User: The target is a U-box domain-containing protein from Mesangiospermae.

Target sequence: MLTSLAVVEVNKATIGAYPYAIRALVSLLRDGKSREQKEAATALYTICLFPDNRRRAVECGVVSILIRIAESGLERAVEVLGLLAKCKEGREEMERFNGCVGILVRVLENGSSRGVQYALLTLNLLCSYSERMRVEAKNEGALAICVGLVEDDNERIGKNASNLVQILSGNQSMR

Starting minibinder: DNESGLSEETIQALQKVLEEYGAAVAEVLADGSLSEEEKEAKVIELVKKVMRQVRQIFKEAAQ

Computed backbone of the complex, before any changes:
């Protein structure tokens, strides 16, 4: 049964709510102090935990901002990128950003356990869907780094590192 | 598919915050007495509230 007009009005308003939030959060990521950037990234992470919000976030242009913030050392930005890589539009934007893979590989080398976990998630998703990303990840040295991570104490890190080694060695696990 | 490692309780609390935000924004946008500037200012305050609520939820989850 369709309460058609009321349902449409609620859905339009709900759909409209996140662009306002995302644009405000983008402004804080771009122009805010370190504390404001962390809080904005945490709120954005929360929004992107829910699959329905990921495409909308990408449509608001957050991917390029997040890559730059990740490069500056804010690991919560890497966590958001990992969630956005679950949608096609997010992967396409990351692929268009020169240097994205290199930034993620440096997180594998230097990041905390959580940063490494999400960088592996992101690289797995990018490399599963794009040969160009596989080539770029190999050129950045990801294969050797991931071999070292296979035995990590964190089960999720070890599993995702192993999967990425398989993908970069010519085996495809996510088709 | 829970890369976060967060409990179901924490995820539900976060979802409730976002649903309440969506409803509050819907009321602001539907208010014909507000200018576009007033709508924007009210939504910015709602976003600040979301940021505070999310921070508190993550703080409690770490305990």
């Amino acid at each position: 049964m369709l309460t058609s007009l009321a349902v449409v009005e609620v859905n339009k308003a709900t759909i409209g709510a996140y662009p306002y939030a995302i644009r405000a959060l983008v402004s804080l990521l771009r122009d805010g102090k370190s504390r404001e950037q962390k809080e904005a990234a945490t709120a954005l992470y929360t929004i992107c935990l829910f699959p329905d919000n990921r495409r909308r976030a990408v449509e608001c242009g957050v991917v390029s901002i997040l890559i730059r913030i990740a490069e500056s050392g804010l690991e919560r930005a890497v966590e958001v990128l990992g969630l956005l890589a679950k949608c096609k539009e997010g992967r396409e934007e990351m692929e268009r950003f020169n240097g994205c893979v290199g930034i993620l590989v440096r997180v594998l080398e230097n990041g905390s356990s959580r940063g490494v976990q999400y960088a592996l998630l992101t690289l797995n998703l990018l490399c599963s869907y794009s040969e160009r990303m596989r080539v770029e990840a190999k050129n950045e040295g990801a294969l050797a780094i991931c071999v070292g991570l296979v035995e990590d104490d964190n089960e999720r890190i070890g599993k995702n590192a192993s999967n990425l080694v398989q993908i970069l060695s010519g085996n495809q696990s996510m088709r | 598919d829970n890369e976060s490692g967060l409990s179901e309780e924490t995820i539900q609390a976060l979802q409730k915050v976002l649903e309440e935000y969506g409803a509050a924004v819907a009321e602001v946008l539907a208010d014909g007495s507000l200018s576009e500037e007033e709508k924007e200012a009210k939504v910015i305050e709602l976003v600040k509230k979301v940021m505070r609520q999310v921070r508190q939820i993550f703080k409690e989850a770490a305990q």

Model: All structures and binding outcomes here are computed predictions, not laboratory measurements.

User: What does arginine in place of Lys48 do in the binder's second helix?

Model: Lys48 has no consistent partner on the target. Predicted binding is about the same with arginine, so the starting design remains the current lead. Arg48 only grazes the target's Leu28 and Glu36, probably too lightly to matter.

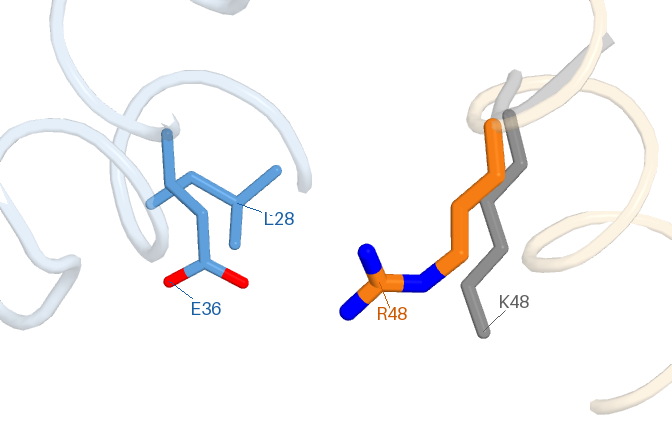
Arginine (orange) in place of Lys48 (gray), with target residues Leu28 and Glu36 in blue. These views use one predicted model apiece and draw its polar contacts as dashes; some don't hold up in repeat predictions, and the text doesn't count them.

User: And phenylalanine in place of Val50, on the same helix?

Model: Val50 also lacks a steady contact. This variant is a better predicted binder and becomes the current lead. The ring rests against the target's Ala43 and Ile47, suggesting that it reaches a hydrophobic patch that valine is too short to cover.

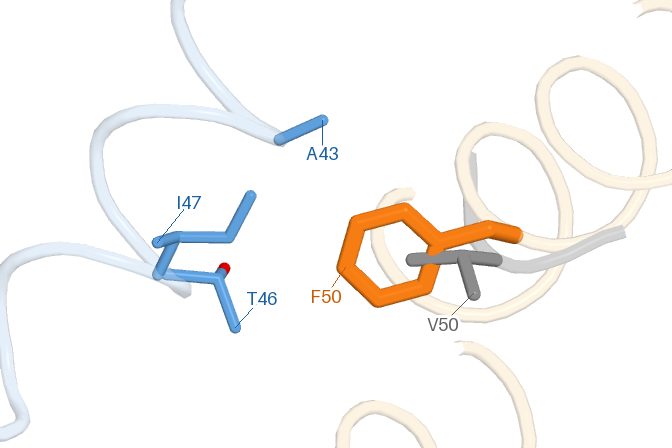
Phenylalanine in place of Val50, with target residues Ala43, Thr46 and Ile47.

User: What about leucine in place of the neighboring Met51?

Model: Met51 lies among the target's Leu25, Leu28, Glu39 and Ala40. Leucine makes a far poorer predicted binder, so methionine stays. Of those partners, only Glu39 remains. Both side chains are hydrophobic, but branched leucine probably lacks the reach and flexibility to span this site.

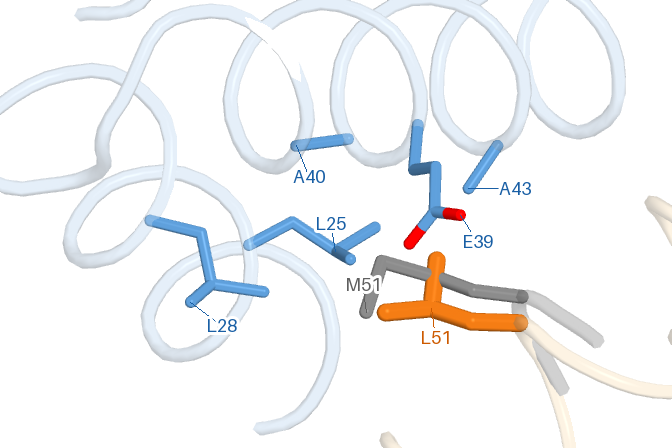
Leucine in place of Met51, with target residues Leu25, Leu28, Glu39 and Ala40.

User: How does histidine in place of Leu29 fare?

Model: Leu29, in the first helix, touches the target's Ala17 and Tyr20. The result is a better predicted binder, which takes over as the current lead. His29 touches only Tyr20. A polar ring may suit that aromatic neighbor, though the contacts alone do not explain the gain.

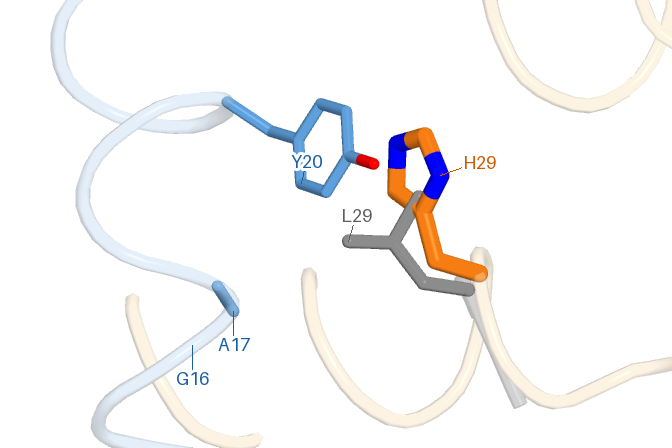
Histidine in place of Leu29, with target residues Ala17 and Tyr20.

User: What happens with serine in place of Leu6?

Model: Leu6, in the binder's N-terminal loop, just brushes the target's Leu49. The variant is a much poorer predicted binder and is set aside. Ser6 has no stable partner, while the binder's Glu3 and Ser4 pick up contacts. Leucine may help position the loop, but its light contact does not account for so large a loss.

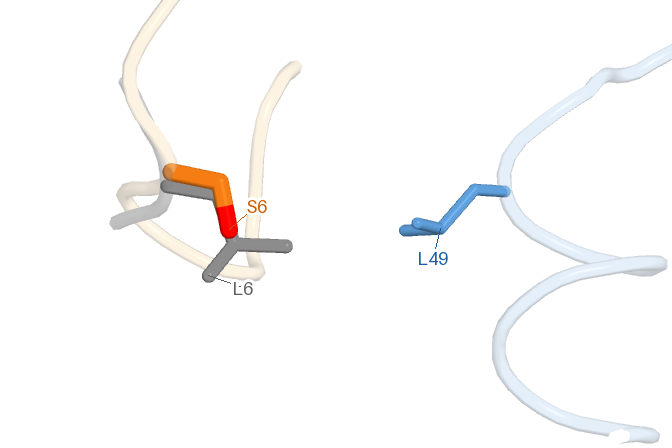
Serine in place of Leu6, with target residue Leu49.

User: And threonine in place of Val54?

Model: From the second helix, Val54 meets the target's Thr42 and Thr46. Threonine gives a poorer predicted binder, so valine is kept. Thr54 holds on to Thr46 but loses Thr42. The two side chains have similar shapes, which suggests that this spot prefers a methyl group to a hydroxyl.

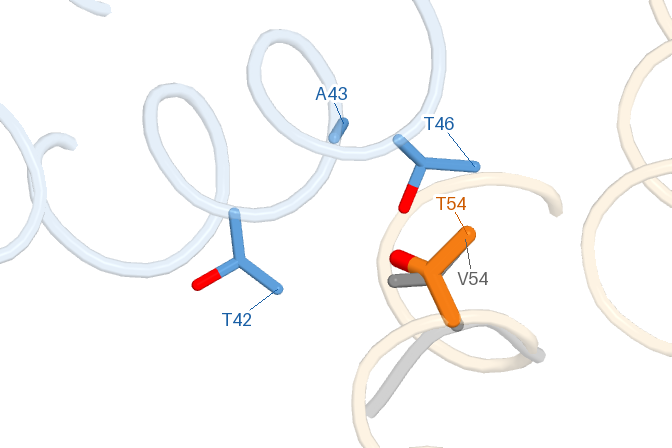
Threonine in place of Val54, with target residues Thr42 and Thr46.

User: What about tyrosine in place of Met51?

Model: Methionine still bridges the target's Leu25, Leu28, Glu39 and Ala40. With tyrosine the design is a far poorer predicted binder, and the change is dropped. Tyr51 lies against Glu39 and Thr42, and the binder's Val25, Val47 and Val54 lose contacts. Like leucine, the rigid ring seems unable to fit where slender methionine does.

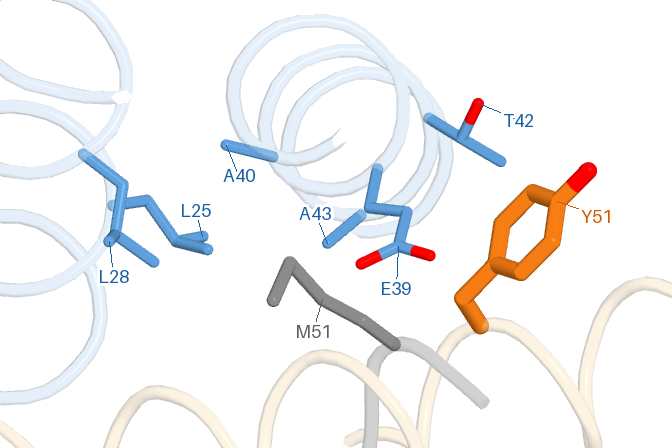
Tyrosine in place of Met51, with target residues Leu25, Leu28, Glu39, Ala40 and Thr42.

User: What does tryptophan in place of Gln15 do?

Model: Gln15, in the first helix, leans on the target's Phe50. The variant is neither a better nor a poorer predicted binder, so glutamine stays. Tryptophan meets the same residue, and its extra bulk apparently finds nothing more to hold.

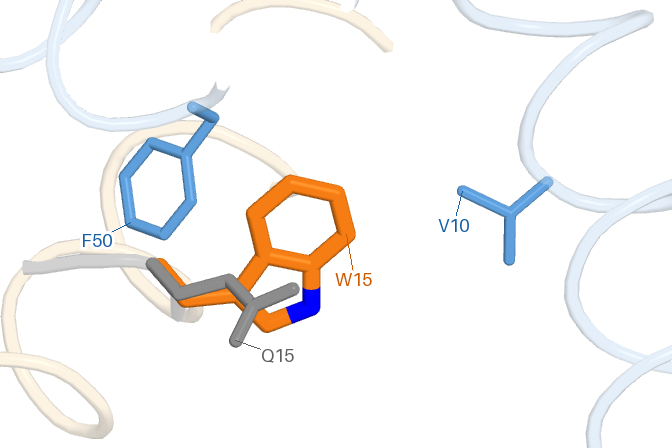
Tryptophan in place of Gln15, with target residues Val10 and Phe50.

User: And tyrosine in place of Glu3, in the loop?

Model: Glu3 forms a salt bridge with the target's Lys86, makes backbone hydrogen bonds to Gln117 and Tyr118, and rests against Tyr118 and Leu121. Predicted binding is essentially unchanged, and the current lead stands. Tyr3 gives up the salt bridge but stays against Tyr118 and Leu121, adding hydrogen bonds to the target's Arg156 and Asn160. The gains and losses plausibly cancel.

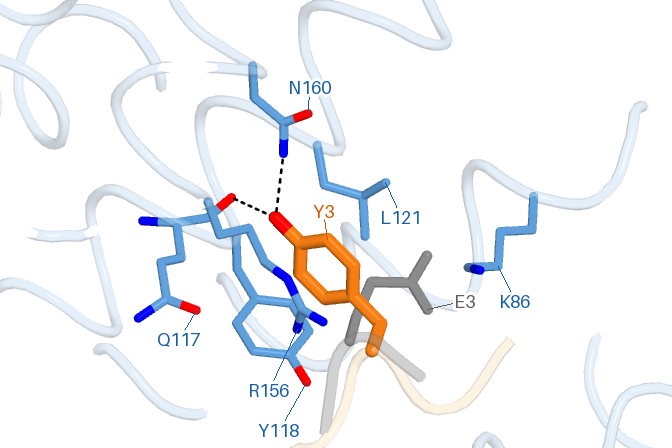
Tyrosine in place of Glu3, with target residues Lys86, Gln117, Tyr118, Leu121, Arg156 and Asn160.

User: How about threonine in place of Ser4?

Model: Ser4 skims the target's Tyr45, Leu49, Arg114 and Tyr118. This is a comparable predicted binder, so serine remains. Thr4 contacts Leu49 and makes a backbone hydrogen bond to Arg114, but the binder's Glu3 lets go of Tyr118, which may offset any benefit.

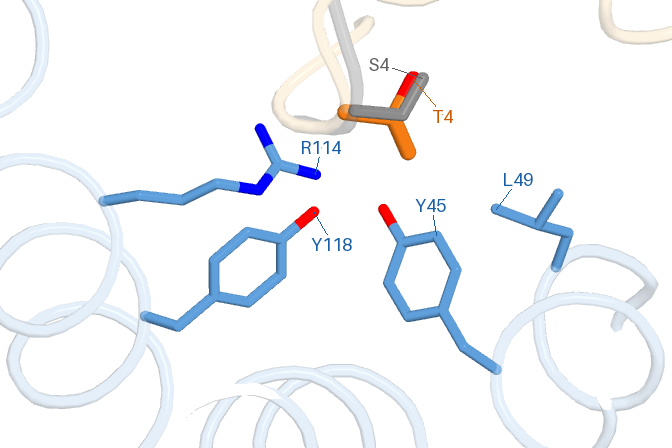
Threonine in place of Ser4, with target residues Tyr45, Leu49, Arg114 and Tyr118.

User: What about isoleucine in place of Tyr21 together with alanine in place of Val47?

Model: Tyr21, in the first helix, touches the target's Ala21 and hydrogen-bonds to its backbone. Val47, in the second, meets the target's Ala24, Leu25 and Leu28. The pair yields a better predicted binder, now the current lead.

Ile21 only grazes Ala21, and Ala47 keeps just Leu25. However, the binder's Ile44 and Lys48 now reach Ala24 and Leu28, and its Leu18 gains a backbone hydrogen bond to the target's Tyr18. Smaller side chains may let the helices settle closer, though neither change can be credited alone.

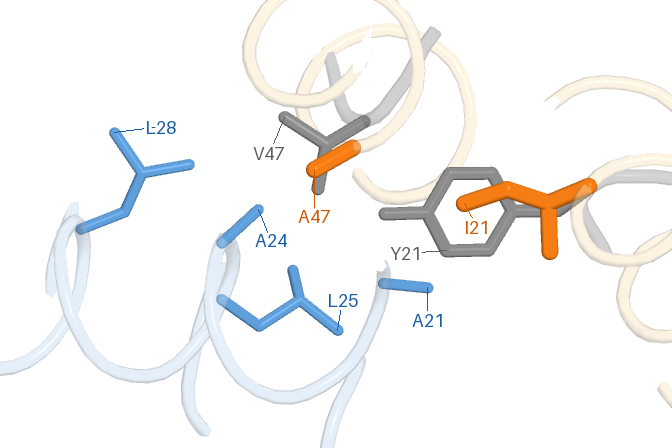
Isoleucine in place of Tyr21 and alanine in place of Val47, with target residues Ala21, Ala24, Leu25 and Leu28.

User: And histidine in place of Glu3, with threonine in place of Leu6?

Model: Glu3 ties the loop to the target's Lys86, Gln117, Tyr118 and Leu121, while Leu6 brushes Leu49. A far poorer predicted binder results, and neither change is kept. Both new residues lack steady contacts, and the binder shifts on the target. The loop probably loses its anchoring. The effects cannot be separated, although serine has already shown that a change at position 6 alone can be costly.

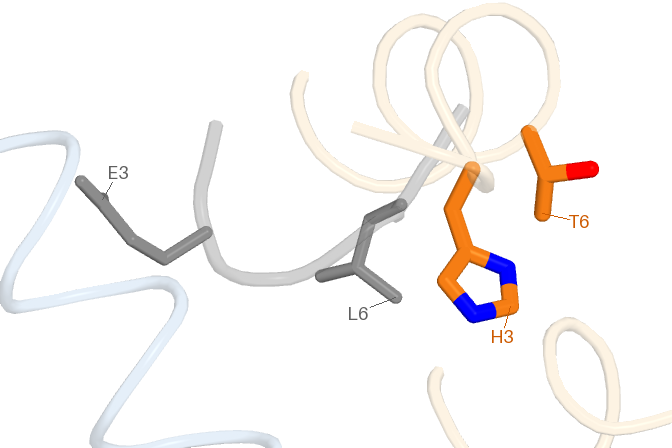
Histidine in place of Glu3 and threonine in place of Leu6, with the old binder laid onto the new pose.

User: What does methionine in place of Leu18 do?

Model: Leu18, in the first helix, nestles against the target's Tyr18, Ile47 and Phe50, with a backbone hydrogen bond to Tyr18. Predicted binding holds level, so leucine stays. Methionine reproduces all these contacts, suggesting that either hydrophobic chain fills the site.

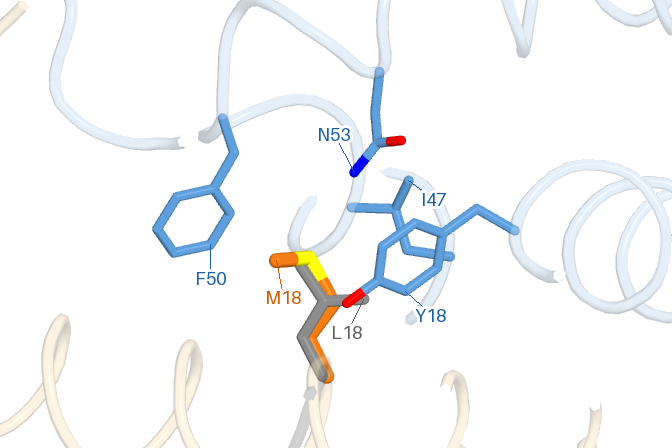
Methionine in place of Leu18, with target residues Tyr18, Ile47 and Phe50.

User: How does arginine in place of Ser4 fare?

Model: In the current lead, Ser4 makes a backbone hydrogen bond to the target's Tyr118. The variant is about as good a predicted binder and is not carried forward. Arg4 keeps that bond and lies along the target's Tyr45 and Arg114, but repulsion from Arg76 and Arg114 may cancel the added contact.

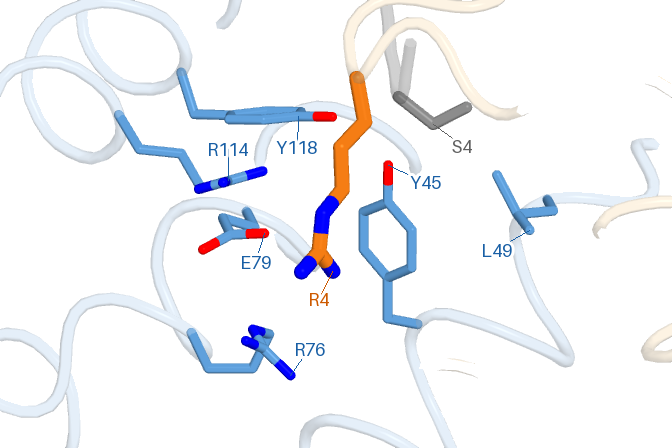
Arginine in place of Ser4, with target residues Tyr45, Arg76, Arg114 and Tyr118.

User: What about arginine in place of both Ile11 and Phe58?

Model: Ile11, in the first helix, touches the target's Phe50, and Phe58, in the second, covers its Thr42 and Tyr45. Together the changes make a poorer predicted binder, so both are dropped. Arg11 only skims the target's Leu49 and Phe50, while Arg58 loses the ring's contacts and sits near the target's Arg76 and Arg114. Lost packing and charge repulsion are plausible causes, but each change's share is unknown.

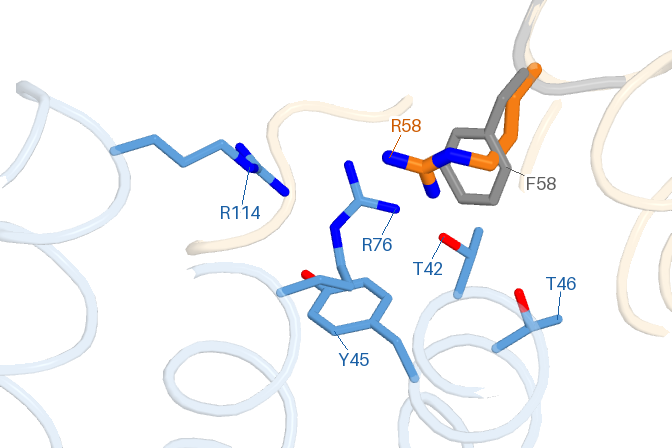
Arginine in place of Phe58, with target residues Thr42, Tyr45, Arg76 and Arg114.

User: And leucine in place of Ile11?

Model: Ile11 still rests on the target's Phe50. There is no clear difference in predicted binding, and isoleucine is retained. Leu11 lightly touches the target's Leu49 and Phe50, so a snug fit here may not be essential.

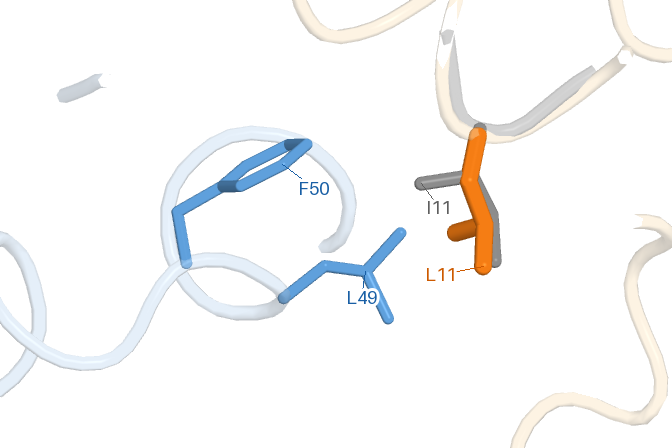
Leucine in place of Ile11, with target residues Leu49 and Phe50.

User: Which design is best overall?

Model: It is the variant with phenylalanine in place of Val50, histidine in place of Leu29, isoleucine in place of Tyr21 and alanine in place of Val47. It is a far better predicted binder than the start, and its interface is modelled with confidence.

Final sequence: DNESGLSEETIQALQKVLEEIGAAVAEVHADGSLSEEEKEAKVIELAKKFMRQVRQIFKEAAQ

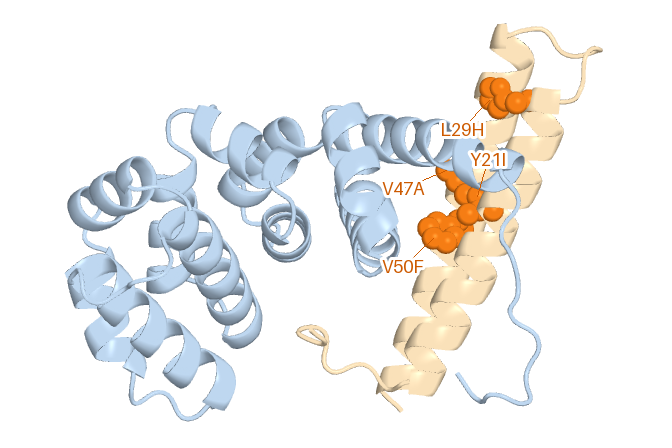
The final complex, with the target in pale blue, the binder in pale orange and the side chains that differ from the start as orange spheres.

User: What does this target want from a binder?

Model: The predictions favor a largely hydrophobic face across both helices. On the binder's second helix, that means an aromatic ring at 50 over the target's Ala43 and Ile47, flexible methionine at 51 and nonpolar valine at 54. Beside them, Phe58 covers the target's Tyr45 and Arg55 pairs with its Glu39. On the first helix, leucine or methionine suits position 18, and histidine at 29 suits the target's Tyr20. Smaller residues at 21 and 47 are favored as a pair.

In the binder's loop, the predictions favor leucine at 6 and a residue at 3, glutamate or tyrosine, that stays against the target's Tyr118 and Leu121. They disfavor branched or aromatic replacements at 51, small polar residues at 6 or 54, and arginines at 11 and 58 together.